# Substitutions in a minibinder against RsmD

The target is the bacterial 16S rRNA (guanine(966)-N(2))-methyltransferase RsmD.

Target sequence: MVRITGGSFKGRRLKGPRGRSLRPTSDMVRKAIFDVLGPEGAKGRRVLDLFAGSGALGFEALSRGAQEVVFVEKDKGAVDLIKQNIQALDVQERTRVFNLEAKKAIRVLAEKGLSFDLILVDPPYREERSSGTILREIMDKGLLPPGGIVVFEHPAPRAPSPPEGLSPIGVKRYGDTAVSFFIREA

Starting binder: SPERRRARRKYREFLENPDPELMKYLEYFLSKFSPKDRKKVEKIIKEVMQKAVKEEMTHAEVQRELLKEFEKHIDPKHRIILILVIILIFILVV

Computed backbone of the complex, before any changes:
């Protein structure tokens, strides 16, 4: 079970994936991310949860007042969990779900003219191919306006190298996991 | 508490010897204000950090105080930028 750690849904339990494919961000790491972003860090923002899994990061953002969260997840079972949690929290009007691979979703969202003030990126560790490719696609397709923030969860030794235009502004380490923060300046 | 003492140390360091990287990004956002509004924002940041040191405020208390003081004294049209300033401070100070 995944537990929401703050905001209007604090303490609510969400259905999460079970079994060997389970690798949600821990409740502690998720709390720490949003503590760094602060009580207003998600409030009123358009948020993209790009490798959503069960949607734990995106639901935390909703709980902390995000205007809208778009969930992207390629696994249909995980998409079904996200939809179940959307219903359980009664947040249908503040959410959209795309059952797509992340790179294709970036293109589709850009074609729709969408952009996001906060982008949450937590790719599966087994996808060790260029993590910088996702950041380049986000920038190239215009999904992140100036002043926008990317939160990138990764294995501690494998911080992504940001593309031009995206500035690293901090790395926080939580055991074997780390979270990198980036900002688009201009 | 140990948490409060660690926070106080971080805020004192900000006041006395701020990270040049932080000051670079802070300058970028502050340059978007009129000179008059910028002086107000800088005064609020300094005063809240001084209060945080004196009263051993937690990070959450400091974030809330910054937002409260910005909302009280700065034109609401700047709200998004001011929230980004708070986030930047806490990514680089905390």
């Amino acid at each position: 079970m995944v537990r929401i750690t703050g905001g209007s849904f604090k303490g609510r339990r969400l259905k999460g994936p079970r079994g060997r494919s389970l690798r949600p961000t821990s409740d502690m790491v998720r709390k720490a991310i949003f503590d760094v972003l602060g009580p207003e860090g998600a409030k009123g923002r358009r948020v993209l949860d790009l490798f959503a899994g069960s949607g734990a990061l995106g639901f935390e953002a909703l709980s902390r007042g995000a205007q809208e969260v778009v969930f992207v997840e390629k696994d249909k079972g995980a998409v079904d969990l996200i939809k179940q949690n959307i219903q359980a929290l009664d947040v249908q009007e503040r959410t959209r779900v795309f059952n797509l691979e992340a790179k294709k979703a970036i293109r589709v969202l850009a074609e729709k003219g969408l952009s996001f003030d906060l982008i949450l990126v937590d790719p599966p560790y087994r996808e060790e191919r260029s993590s910088g490719t996702i950041l380049r696609e986000i920038m190239d397709k215009g999904l992140l306006p100036p002043g926008g923030i990317v939160v990138f969860e990764h294995p501690a030794p494998r911080a992504p190298s940001p593309p031009e235009g995206l500035s690293p502004i901090g790395v926080k380490r939580y055991g074997d996991t780390a979270v990198s923060f980036f900002i688009r300046e201009a | 508490s140990p948490e409060r003492r660690r926070a106080r140390r971080k805020y004192r360091e900000f006041l006395e010897n701020p990270d040049p990287e932080l000051m670079k990004y802070l300058e970028y956002f502050l340059s978007k204000f009129s000179p008059k509004d910028r002086k107000k924002v800088e005064k609020i940041i300094k005063e809240v950090m001084q209060k945080a040191v004196k009263e051993e405020m937690t990070h959450a208390e400091v974030q809330r105080e910054l937002l409260k003081e910005f909302e009280k004294h700065i034109d609401p049209k700047h709200r998004i930028i001011l929230i980004l300033v708070i986030i930047l401070i806490f990514i680089l100070v905390v």

All structures and binding outcomes here are predictions, with no measurements behind them.

## Step 1: Tyr25Val and Arg79Met

What do Tyr25Val in the binder's helix 2 and Arg79Met in helix 5 do together? The variant is less likely to bind, by the model, so the starting design remains the template for further substitutions. Neither design can be placed reliably on the target, so contacts cannot explain the difference.

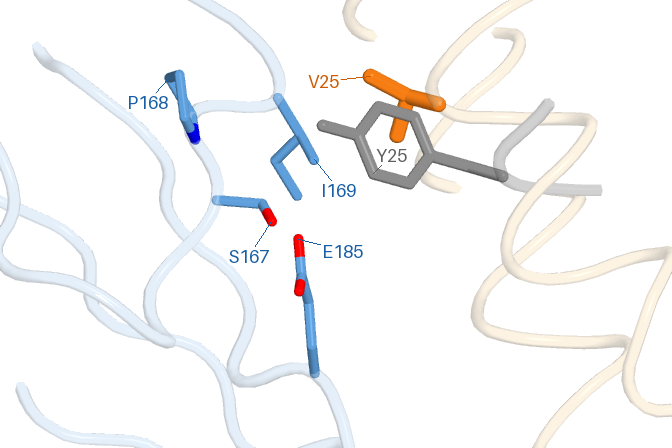
Tyr25Val, with the old side chain gray, the new one orange, and target Ser167, Pro168, Ile169 and Glu185 blue. Each close-up shows one of several predicted models, with close polar atoms joined by dashes; the description keeps to bonds found in a majority of the models.

## Step 2: Leu88Ala

What follows when Leu88Ala shortens a side chain in helix 5? It is predicted to improve binding greatly, and the variant becomes the template.

The binder now takes a well-defined position, with Ala88 just grazing target Ile169. A likely reading is that leucine is too bulky here, whereas alanine's methyl group lets the helix settle against the target strand.

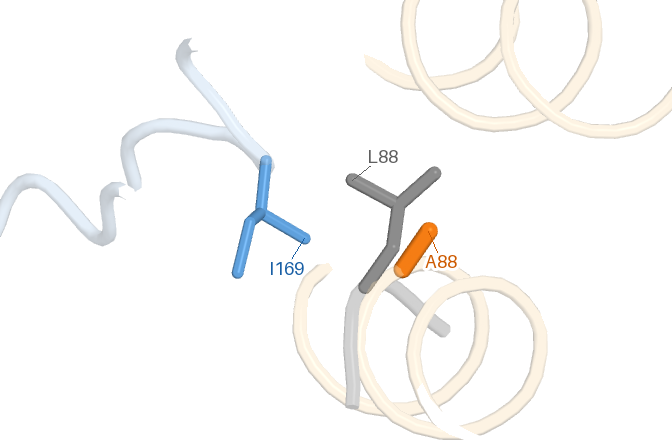
Leu88Ala beside target Ile169, with the old binder laid onto the new pose.

## Step 3: Tyr25Phe

Does it matter that Tyr25Phe removes a hydroxyl from helix 2? The modelled interface deteriorates, and Tyr25 stays.

Both rings lie along the target strand from Pro168 to Val171, so local contacts do not explain the loss. Elsewhere, binder Glu3 loses its salt bridge to target Lys31, although this need not be the cause.

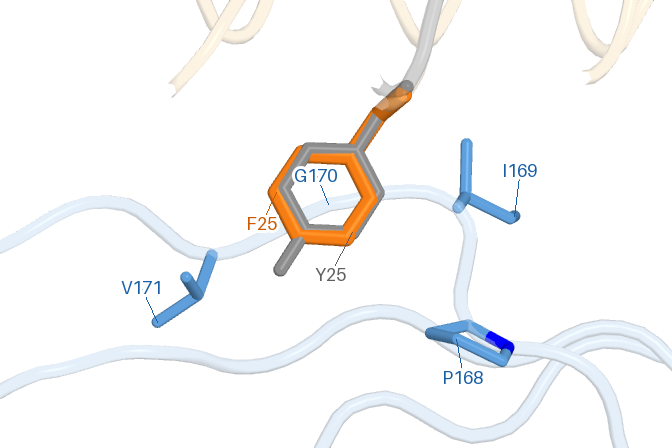
Tyr25Phe with target Pro168, Ile169, Gly170 and Val171.

## Step 4: Arg64Asn

How does Arg64Asn in helix 4 fare? Predicted binding is about the same, and the template is kept.

Arginine rests against Pro39 in a target loop, which the shorter, neutral asparagine hardly reaches. That contact appears to contribute little.

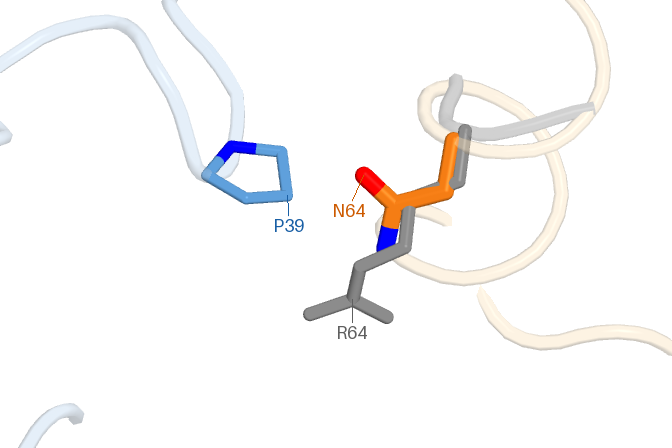
Arg64Asn beside target Pro39.

## Step 5: Gln63Trp and Arg64Thr

What about changing two neighbours in helix 4, with Gln63Trp and Arg64Thr? The pair is expected to enhance affinity, and both enter the template.

Gln63 hydrogen-bonds to the backbone of target Asp35 and Val36 and touches Pro39. Tryptophan keeps the bond to Val36 and spreads its ring over Leu37, Gly38 and Pro39, while binder Thr64 only brushes Pro39. Broader coverage of this surface may help, but the step does not separate the two substitutions.

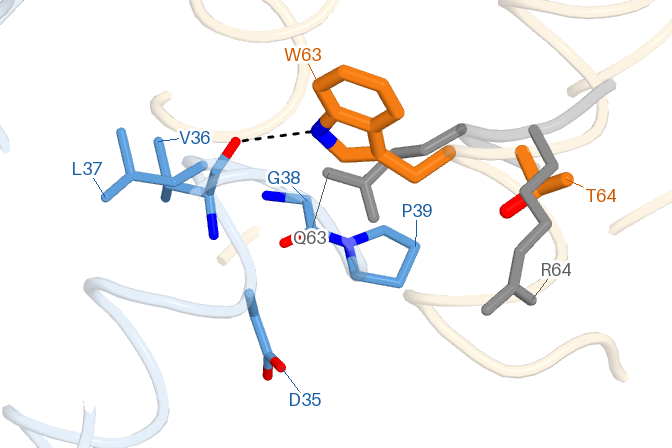
Gln63Trp and Arg64Thr with target residues Asp35 to Pro39.

## Step 6: Leu84Ala and Phe90Met

How does helix 5 respond to Leu84Ala and Phe90Met? The variant is superior by the score and takes over as the template.

Leu84 touches target Ile169 and Ile183, whereas alanine reaches only Ile183. Met90 meets target Val36, as phenylalanine does. Meanwhile, binder Phe29 gains contact with target Ser167, Pro168 and Ile183, and binder Leu92 loses a backbone hydrogen bond to target Lys172. Less bulk on helix 5 may let helix 2 approach more closely, though neither substitution can be credited alone.

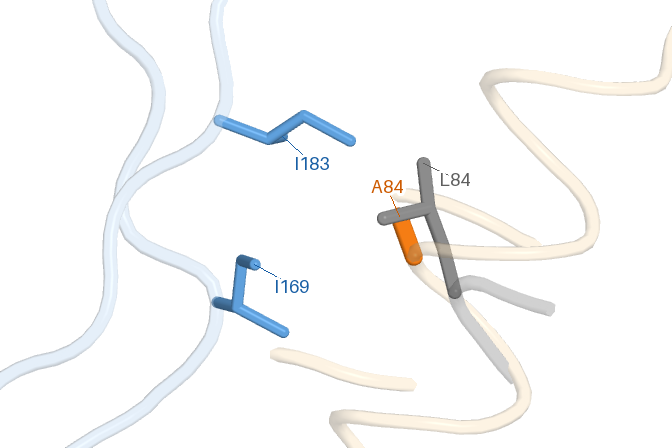
Leu84Ala with target Ile169 and Ile183.

## Step 7: Tyr28Asn and Ile91Val

What comes of Tyr28Asn in helix 2 with Ile91Val in helix 5? The model finds binding about equally likely, and neither is kept.

Asn28 lacks tyrosine's hydrogen bond to target Glu185, and binder Ile81 also loses touch with that residue. Val91 gives up target Val36 and Ile169 but retains Gly170, Phe181 and Lys172, including the backbone hydrogen bond to Lys172. The lost contacts seem dispensable while these remain.

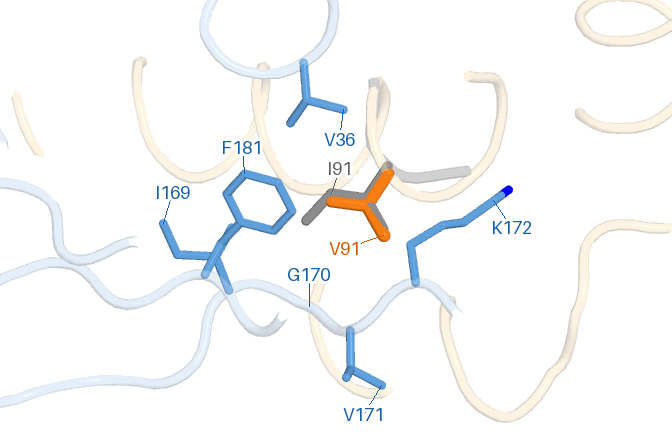
Ile91Val with target Val36, Ile169 to Lys172, and Phe181.

## Step 8: Glu3Gln and Phe29Asn

Do Glu3Gln in helix 1 and Phe29Asn in helix 2 shift the prediction? Expected affinity holds roughly steady, so the template stands.

Gln3 loses glutamate's faint contact with target Lys31. Asn29 trades the ring's contacts with target Ser167, Pro168, Ile169 and Ile183 for a hydrogen bond to the Ile169 backbone. Other contacts rearrange too: binder Tyr28 moves from target Glu185 to Pro168, and binder Lys32 bonds to target Ser167. The gains may offset the losses.

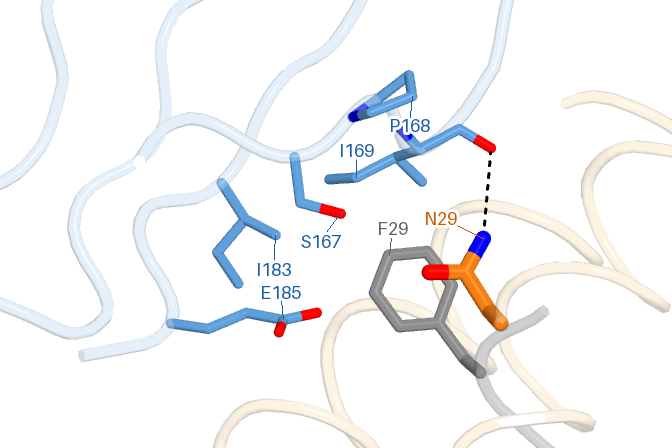
Phe29Asn with target Ser167, Pro168, Ile169, Ile183 and Glu185.

## Step 9: Trp63Gln

What if Trp63Gln returns glutamine to helix 4? The result is comparable by the score, and the template retains Trp63.

Glutamine covers less surface but still touches target Pro39, and it bonds to the backbone of Asp35 and Gly38 in place of Val36 and Leu37. Binder Ile87 also picks up target Ile149. Tryptophan thus seems unnecessary in this background, which cautions against crediting it alone for step 5.

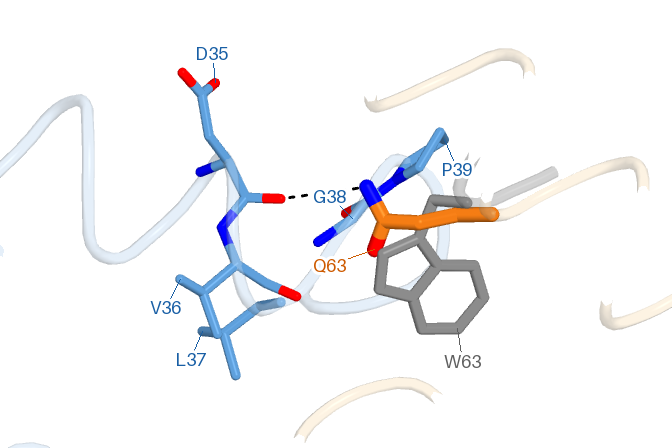
Trp63Gln with target residues Asp35 to Pro39.

## Step 10: Phe29Tyr and Ile91Leu

Where do Phe29Tyr and Ile91Leu lead? The modelled interface is about as good as before, and neither is carried forward.

Tyr29 keeps most of the ring's packing and adds hydrogen bonds to the backbone of target Ser167 and Pro168. Leu91 preserves most of isoleucine's contacts and the backbone bond to target Lys172. New hydrogen bonds may gain little when they merely replace bonds to water.

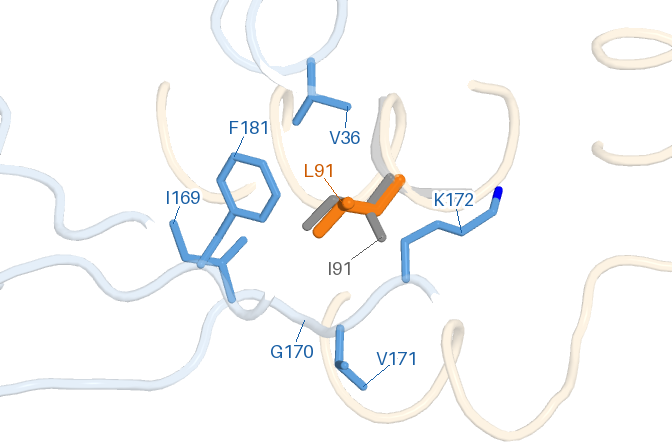
Ile91Leu with target Val36, Ile169 to Lys172, and Phe181.

## Step 11: Phe29His and Ala60Glu

What is the effect of Phe29His with Ala60Glu in helix 4? Predicted binding hardly moves, leaving the template as it is.

His29 exchanges phenylalanine's packing for a hydrogen bond to the backbone of target Pro168, and binder Tyr28 and Ile81 lose target Glu185. Glu60 touches target Pro39 just as alanine does. Position 29 again appears to accept a polar contact in place of a nonpolar one.

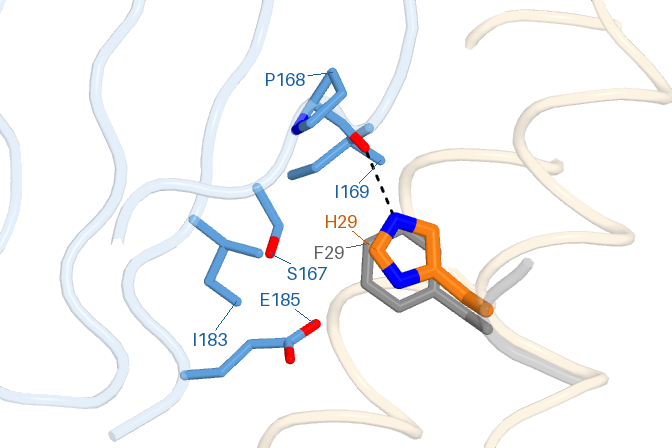
Phe29His with target Ser167, Pro168, Ile169, Ile183 and Glu185.

## Step 12: Ala60Glu and Trp63Tyr

And if Ala60Glu is paired with Trp63Tyr? By the score, the variant is roughly level with the template and does not replace it.

Tyrosine covers target Leu37, Gly38 and Pro39 like tryptophan, keeping the hydrogen bond to the Leu37 backbone but not to Val36. Binder Glu60 still meets Pro39. Either ring seems adequate for this surface.

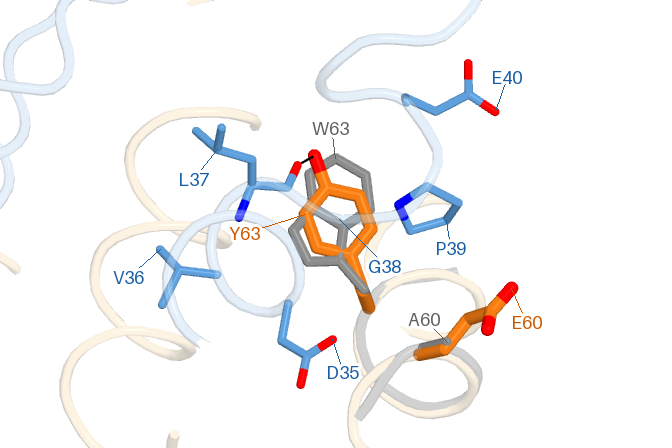
Trp63Tyr and Ala60Glu with target residues Asp35 to Glu40.

## Step 13: Ala60Glu and Ile87Met

How does Ala60Glu combine with Ile87Met in helix 5? No real change in affinity is expected, and both are set aside.

Ile87 touches only target Ile169, while the longer methionine also reaches Val36, Ile149 and Phe181. Position 60 stays against target Pro39. Binder Arg79, however, comes near target Arg45. Repulsion between these positive charges may cancel the added packing, or that packing may be worth little.

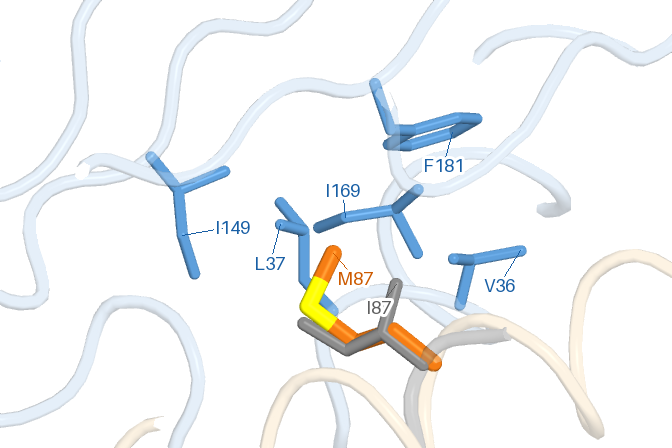
Ile87Met with target Val36, Leu37, Ile149, Ile169 and Phe181.

## Step 14: Val94Ile

What does Val94Ile do at the binder's C terminus? Binding is about as likely as before, by the model, so Val94 remains.

Both side chains sit against Ala32, Asp35 and Val36 on a target helix, and the extra carbon finds no new partner.

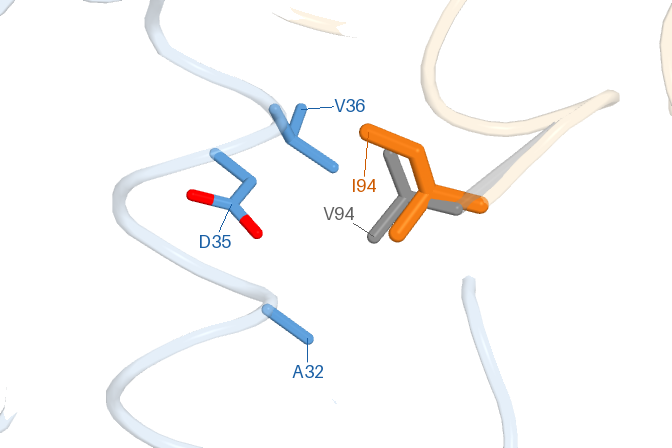
Val94Ile with target Ala32, Asp35 and Val36.

## Step 15: Ile80His

What happens when Ile80His puts a polar ring in helix 5? The prediction is essentially unchanged, and the template keeps Ile80.

Histidine holds on to target Pro146 and Gly147 but loses Ile183 and Glu185, while binder Ala60 parts from target Pro39. These lost contacts appear to be secondary.

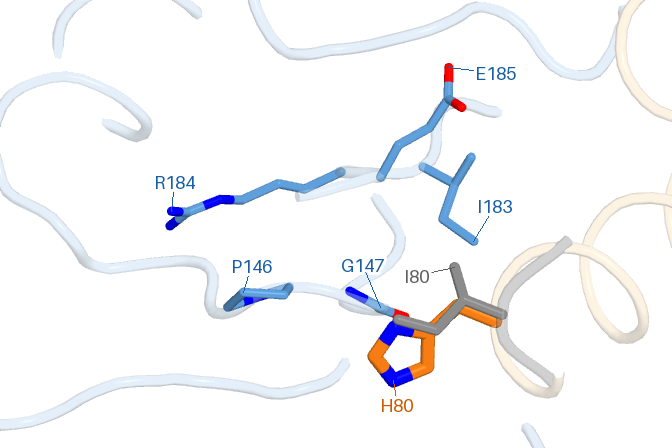
Ile80His with target Pro146, Gly147, Ile183, Arg184 and Glu185.

## The resulting design

The best design overall is the template from step 6, carrying Gln63Trp, Arg64Thr, Leu84Ala, Leu88Ala and Phe90Met. It is far superior to the start by the score, and its interface is predicted with confidence.

Final binder: SPERRRARRKYREFLENPDPELMKYLEYFLSKFSPKDRKKVEKIIKEVMQKAVKEEMTHAEVWTELLKEFEKHIDPKHRIILIAVIIAIMILVV

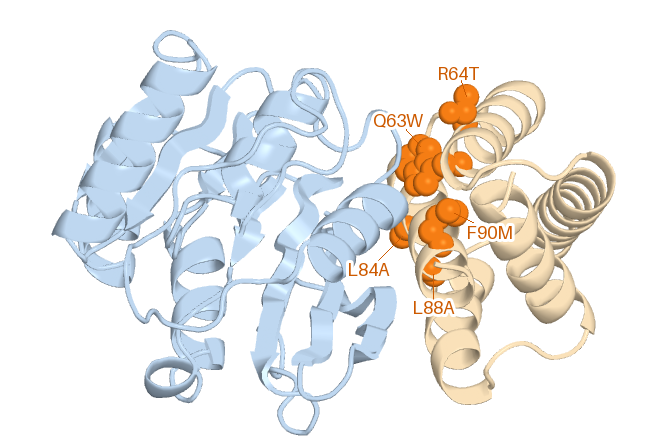
The final complex, with the target pale blue, the binder pale orange and the side chains that differ from the start as orange spheres.

## What RsmD wants from a binder

The predictions favor a largely nonpolar helix 5 lying against target Val36, Ile169, Phe181 and Ile183. The clearest preference is for a small side chain, alanine, at binder position 88. Ala84 and Met90 are favored as a pair. Position 91 suits an aliphatic residue, with its backbone bonded to target Lys172, and position 94 takes valine or isoleucine.

On binder helix 2, the model prefers Tyr25 along target Pro168 to Val171, whereas position 29 tolerates aromatic packing or hydrogen bonding. On helix 4, Trp63 with Thr64 is favored near target Pro39, although glutamine and tyrosine at 63 also bond to the target backbone and perform comparably.

The predictions argue against leucine at 88, phenylalanine at 25, and Val25 combined with Met79. Extra contacts at 29 or 87 bring no predicted gain in the combinations tried, so leaving room for a close fit appears to matter more than adding bulk.